# Designing a minibinder against GTNG_1419

The target is GTNG_1419, a UPF0346 protein from Geobacillus thermodenitrificans.

Target sequence: MEKSFYRYLLRFRHGYEEDPVVRFANGAYDDHGFPKGSADYEELSGYLELNGDYLESMVIFDELWEQFLHET

The starting binder is a helical miniprotein of 89 residues: SLIETLIPRAIFRIKQLYRLLSGEDDPEAVDRLLAGESVDEVLAEDKRFRARVRGGGGELPPEIAEKAIKALKQSVREYRELREKLAAQ

Predicted structure:
């Protein structure tokens, strides 16, 4: 079964509010335009660079992306 | 290492953002940014970027340009921070 990065990210919504990962997860959850079904790094990266105000840095996304790949 | 994986991703994002802003792939311009030159200065010198922003090309809405410039500056900063961390290993 293919997994989506969005579903992986949502696992992190419940934690310390000031944790950048928790903020990323909750921001993405609230972002109606987030590409929820995507597993394409280039698509997600490009979206977040232009629309990801809730993401403190792209390094956070890249680190989570590597973790996501290791779990699938 | 993780840092060694993240550096190429930062470079990829810089290349992609520069192509969005200039309309073309430009490895030389990207290399100047990676070497430490100012994003504002490199873009100000780029006739392709100037034409796209002024509406001569009609392909780069000002809102998108502003976001892409901000993202490019952030990606260049992240690249430099990753390089510093790598050098400290």
């Amino acid at each position: 079964m293919e997994k989506s990065f969005y579903r992986y990210l949502l696992r992190f919504r419940h934690g310390y509010e000031e944790d950048p990962v928790v903020r990323f997860a909750n921001g993405a959850y609230d972002d109606h335009g987030f590409p929820k079904g995507s597993a394409d790094y280039e698509e997600l990266s490009g979206y977040l660079e232009l629309n990801g105000d809730y993401l403190e840095s792209m390094v956070i996304f890249d680190e989570l992306w590597e973790q996501f790949l290791h779990e699938t | 290492s993780l840092i060694e994986t993240l550096i190429p991703r930062a470079i990829f994002r810089i290349k992609q953002l520069y192509r969005l802003l200039s309309g073309e792939d430009d490895p030389e311009a990207v290399d100047r940014l990676l070497a430490g030159e100012s994003v504002d200065e490199v873009l100000a010198e780029d006739k392709r970027f100037r034409a796209r922003v002024r509406g001569g090309g009609g392909e780069l809405p000002p809102e998108i340009a502003e976001k892409a410039i901000k993202a490019l500056k952030q990606s260049v900063r992240e690249y430099r921070e990753l390089r510093e961390k790598l050098a400290a290993q």

The site is largely helical and strongly acidic. Target E42, E49, D62, E63 and E66 lie among the aromatic Y41 and W65 and the nonpolar L50, M58 and V59, beside a loop containing L55 and S57. The binder meets this surface with helices 1 and 5.

All structures and binding outcomes described here come from computation, and none has been measured. Each mutant is made from, and compared with, the working design, meaning the best design so far. Every change is in the binder.

## Helix 1 and the acidic face

What do R9F in helix 1 and K67V and L82D in helix 5 do to the starting design?

Predicted affinity decreases sharply, and the changes are dropped. Binder R9 lies against target Y41 and D62 and forms a salt bridge with E66, while binder K67 rests on target L50 and binder L82 grazes target V59. The mutant cannot be placed reliably, but removing positive charges and adding a negative one plausibly suits an acidic site poorly.

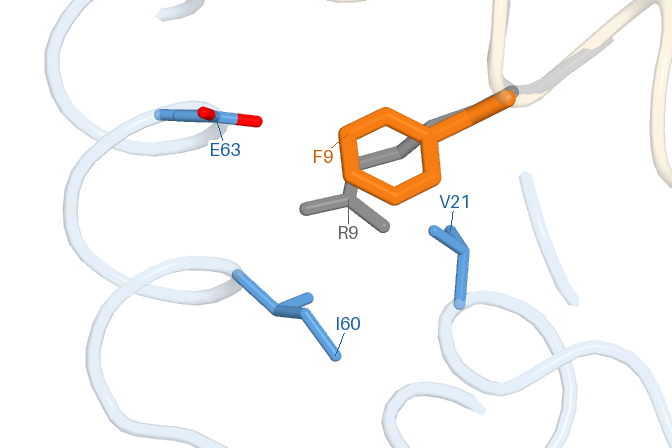
R9F near target V21, I60 and E63, with the old binder laid onto the new pose, the old side chain gray, the new one orange and target residues blue. Each close-up shows one of several predicted models, with close polar atoms joined by dashes; some don't hold up in repeat predictions, and the text doesn't count them.

How does a mutant with L6N, L17T and E78F fare?

It is far inferior by the score and is set aside. In helix 1, L6 and L17 touch target D62 and E49, respectively. In helix 5, E78 hydrogen-bonds to the backbone of target M58, which a phenylalanine side chain cannot do. The leucines' polar replacements also offer less packing surface, though the mutant's uncertain position leaves both explanations tentative.

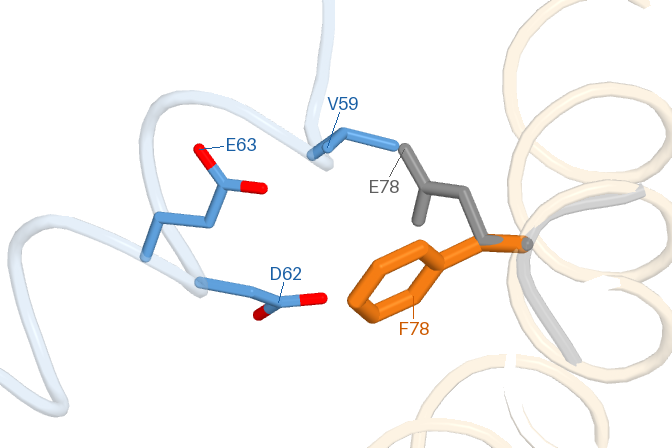
E78F near target V59, D62 and E63, with the old binder overlaid on the new pose.

What if R9F comes with F12H and A51E?

This combination is expected to hurt slightly and is not kept. Binder F12 sits against target Y41 and E42, whereas A51, in helix 4, has no lasting contact. The new contacts are uncertain. Since the earlier R9F mutant falls much further, the accompanying changes appear to matter considerably.

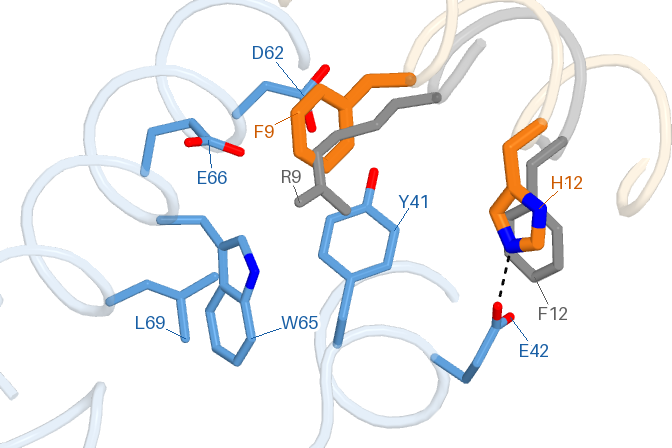
R9F and F12H with target Y41, E42, D62, W65, E66 and L69.

What follows from R9I, R13V and K67F?

A large decrease in predicted affinity follows, so the working design stands. Binder R13 hydrogen-bonds to target Y41, lies against M58 and forms salt bridges with E49 and D62. Valine has neither the reach nor the charge for this role. That loss is a likely contributor, but every change here removes a positive charge, and no dependable bound arrangement emerges.

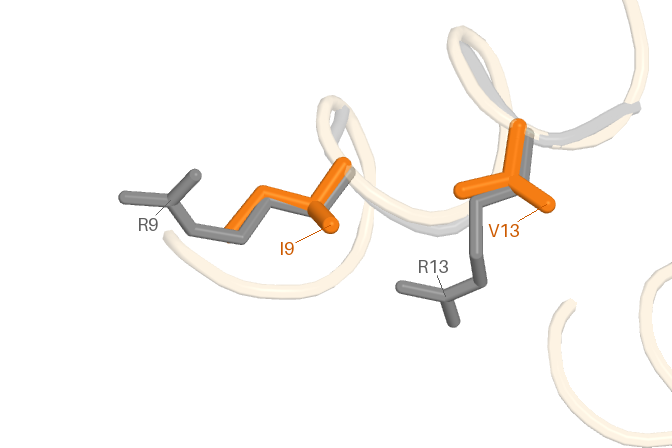
R13V and R9I, with the old binder overlaid on the new pose and no target residue near enough to draw.

## The helix 5 flank

How do L2R and K67L affect the design?

They are expected to hurt greatly and are discarded. Binder L2, at the start of helix 1, touches target E63, where arginine would seem a reasonable partner. Leucine at binder position 67 likewise seems compatible with target L50. The old contacts do not explain the result, and the new ones cannot be trusted.

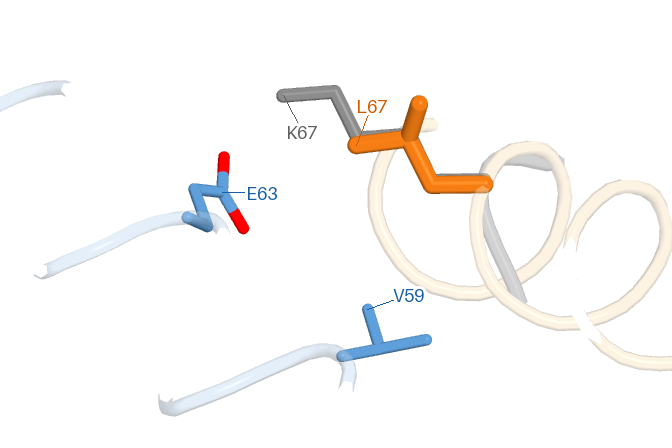
K67L near target V59 and E63, with the old binder superimposed on the new pose.

Where do F12K, E78V and L82M leave predicted affinity?

It decreases, and none of them is kept. Lysine removes the ring that lies against target Y41, and valine cannot reproduce the hydrogen bond from binder E78 to the target backbone. Either loss could matter, but the mutant's placement is too doubtful to say more.

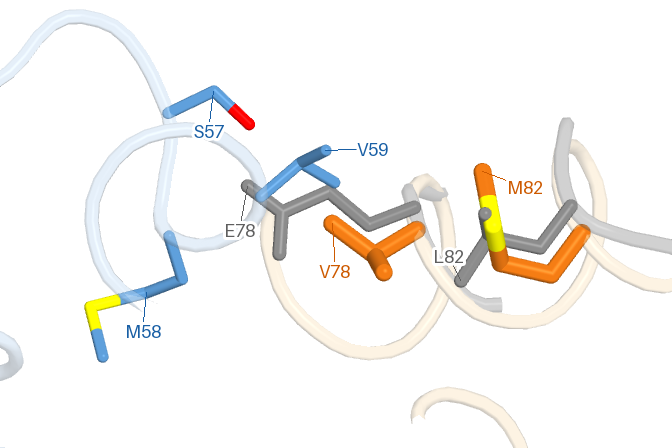
E78V and L82M with target S57, M58 and V59.

What happens with L17N and K67M?

The mutant is far inferior by the score, leaving the starting design in place. The original side chains lean on target E49 and L50, respectively, and their replacements have no reliable position. Every mutant that replaces binder K67 or L17 fares much worse, which suggests that both are useful, although neither is ever changed alone.

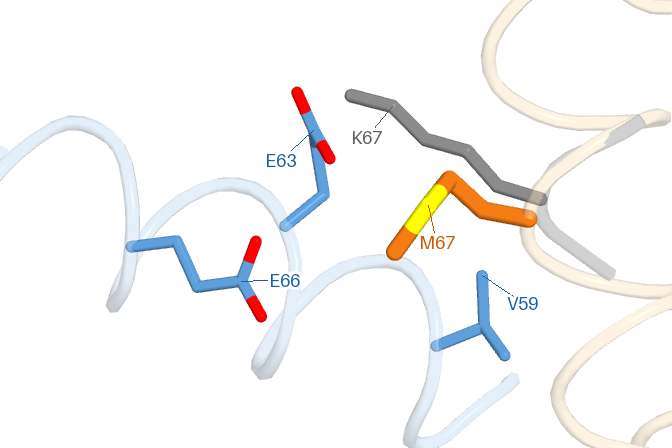
K67M near target V59, E63 and E66, with the old binder laid onto the new pose.

## Around target E42 and the L55 loop

What do F12H and Q16R in helix 1 and Q74R in helix 5 do together?

Predicted affinity increases, and this mutant becomes the working design. Neither glutamine has a steady contact, but binder R16 forms salt bridges with target E42 and E49, and binder R74 hydrogen-bonds to the backbone of target L55. Binder H12 gives up packing against target Y41 but stays on E42 and adds a hydrogen bond to it. Binder E78 and L82 also settle against target S57 and V59, respectively.

The gain probably comes from supplying hydrogen-bond donors and positive charge to an oxygen-rich surface, though no single change can take the credit.

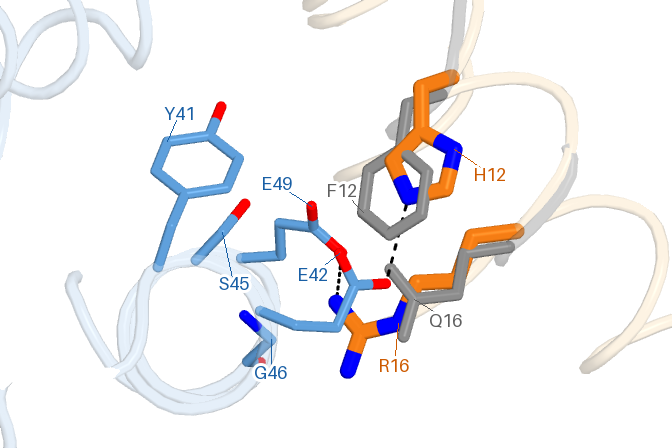
F12H and Q16R with target Y41, E42, S45, G46 and E49.

How does the working design respond to L2Y, R74Y and E78V?

These changes are expected to hurt badly and are not carried forward. They replace the leucine beside target E63 and the side chains that hydrogen-bond to target S57 and the backbone of L55 and M58. A looser hold on the loop is a reasonable inference, although how the mutant sits is unresolved.

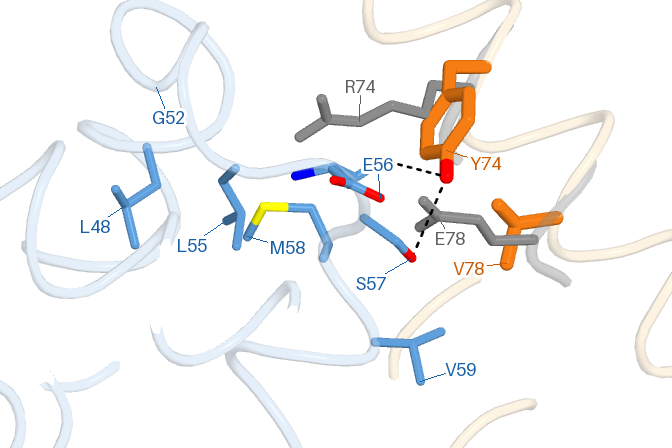
R74Y and E78V with target L48, G52, L55, E56, S57, M58 and V59.

What is the effect of T5H, R16Q and R74W?

Predicted affinity decreases steeply, so the working design is retained. Binder T5 touches target E66, where histidine would need more room. Glutamine cannot form the salt bridges of binder R16, and tryptophan puts a rigid ring in place of the flexible arginine that reaches target L55. With no trustworthy model of the complex, the lost arginines are only a plausible cause.

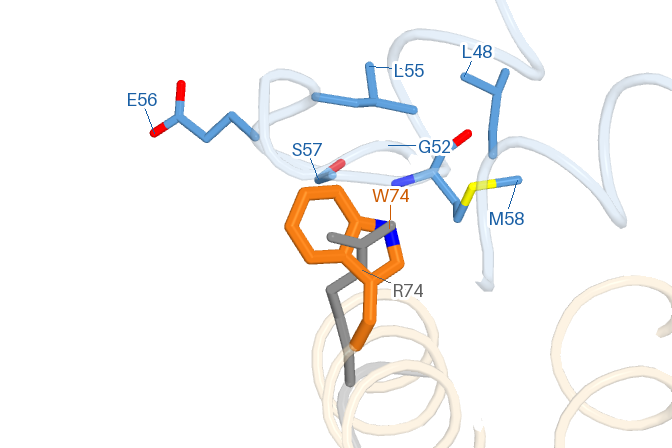
R74W with target L48, G52, L55, E56, S57 and M58.

## The patch around target Y41, D62 and E66

What comes of L2K and R9L, both in helix 1?

The pair is expected to help, and both enter the working design. Binder K2 keeps the contact with target E63 and brings a complementary charge. Binder L9 still lies against target Y41 and D62 but loses the salt bridge to E66, while binder R16 gains a hydrogen bond to target S45. That salt bridge therefore seems dispensable, at least when packing is preserved and the binder's net charge is unchanged.

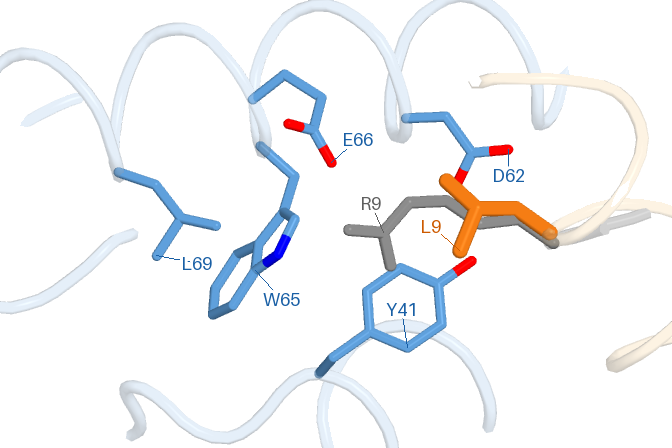
R9L with target Y41, D62, W65, E66 and L69.

How does a mutant carrying L9K, H12R and R48P compare?

It is inferior by the score and is dropped. Binder K9 restores a salt bridge to target E66 but leaves Y41. Binder R12 pairs with target E42, while binder R16 loses its own bonds to that residue, suggesting that the arginines compete. Binder position 48 has no steady target contact before or after, but proline may disturb helix 4. Placing more positive residues at this interface is apparently not enough.

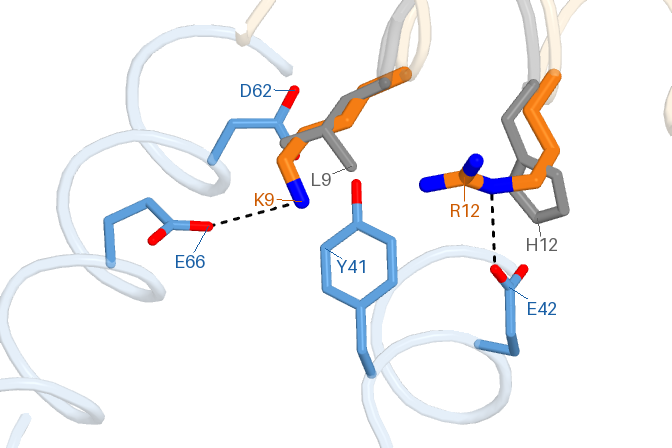
L9K and H12R with target Y41, E42, D62 and E66.

What about L6R, L9I and R74Y?

Predicted affinity decreases greatly, and the working design stays. Binder R6 forms salt bridges with target D62 and E63, which leucine simply rests against, but binder I9 only brushes target Y41 and D62. Binder Y74 hydrogen-bonds to the backbone of target E56 instead of L55 and lies on S57, where binder E78 loses its packing. Poorer fit at these places may outweigh the new charge pairs.

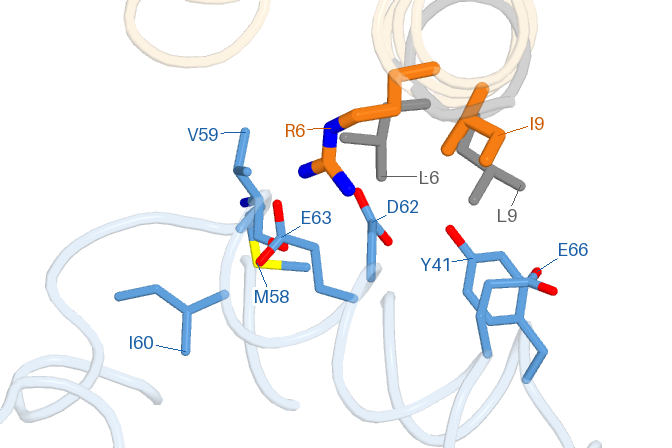
L6R and L9I with target Y41, M58, V59, I60, D62, E63 and E66.

What results from L9Y, S38D and F49Y?

This mutant is superior by the score and becomes the working design. Binder Y9 keeps leucine's contacts with target Y41 and D62, extends to W65 and E66, and hydrogen-bonds to E66. Binder H12 also comes to rest on target Y41. A ring tipped with a hydroxyl suits this mixed aromatic and acidic patch.

Binder positions 38, in a loop, and 49, in helix 4, make no steady target contact. Tyrosine at position 9 is thus the likeliest contributor, though it is not tested alone.

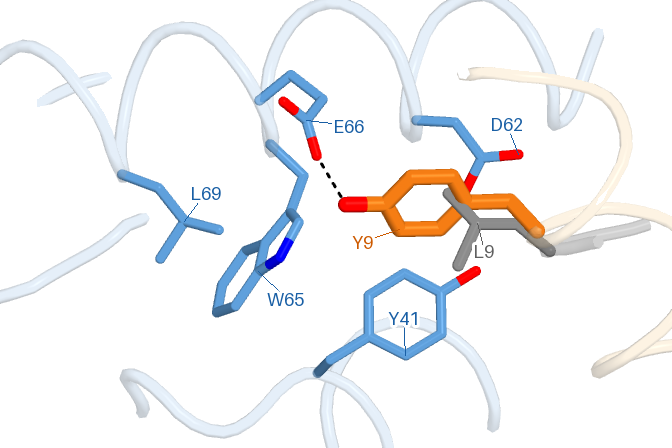
L9Y with target Y41, D62, W65, E66 and L69.

What do Y9P, D25P and R80K do?

They are expected to hurt and are not adopted. Proline at binder position 9 scarcely reaches target Y41 and D62, loses W65 and E66, and may distort helix 1. Nearby, binder T5, L6 and H12 lose packing against target E66, D62 and Y41, respectively. Gains elsewhere, including a hydrogen bond from binder K67 to target N51, apparently do not compensate. Binder positions 25, in a loop, and 80, in helix 5, have no lasting target contact in either design.

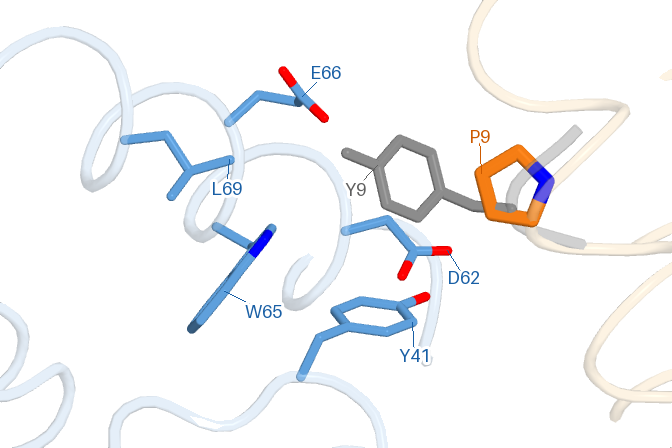
Y9P with target Y41, D62, W65, E66 and L69.

## The whole interface

The best design overall carries L2K, R9Y, F12H, Q16R, S38D, F49Y and Q74R. It is far superior to the start by the score, and its interface is predicted with confidence.

Final sequence: SKIETLIPYAIHRIKRLYRLLSGEDDPEAVDRLLAGEDVDEVLAEDKRYRARVRGGGGELPPEIAEKAIKALKRSVREYRELREKLAAQ

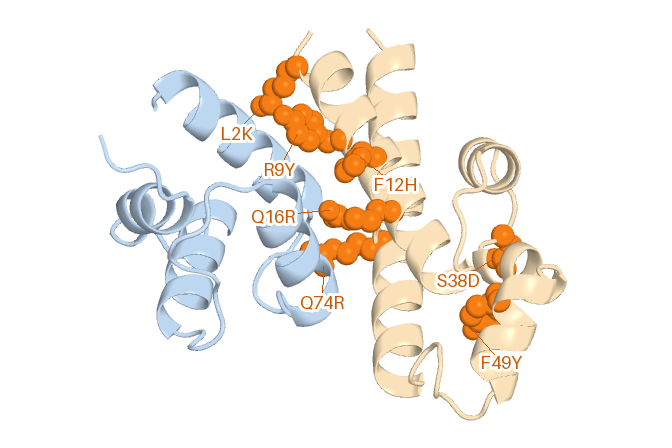
The final complex, with the target pale blue, the binder pale orange and side chains that differ from the start as orange spheres.

On binder helix 1, the predictions favor arginines at positions 13 and 16, long enough to pair with target E42, E49 and D62 while donating hydrogen bonds. They favor tyrosine at position 9, spanning target Y41 and W65 and bonding to E66, and histidine at position 12 beside target E42. Binder K2 adds a salt bridge to target E63 in the final model, and binder T5, L6 and L17 supply packing.

On helix 5, they favor arginine at position 74 and glutamate at 78, a donor and an acceptor for the target backbone at L55 and M58. Binder K67 remains against target L50, and the small binder A71 against target E49.

Because the changes come in groups, the cautions are inferences. The predictions disfavor nonpolar replacements for binder R13, K67 or E78, aromatic rings at position 74, short polar residues at 6 or 17, and proline or isoleucine at 9. Positive charge appears useful on this acidic target where it adds an interaction without costing packing or displacing an existing partner.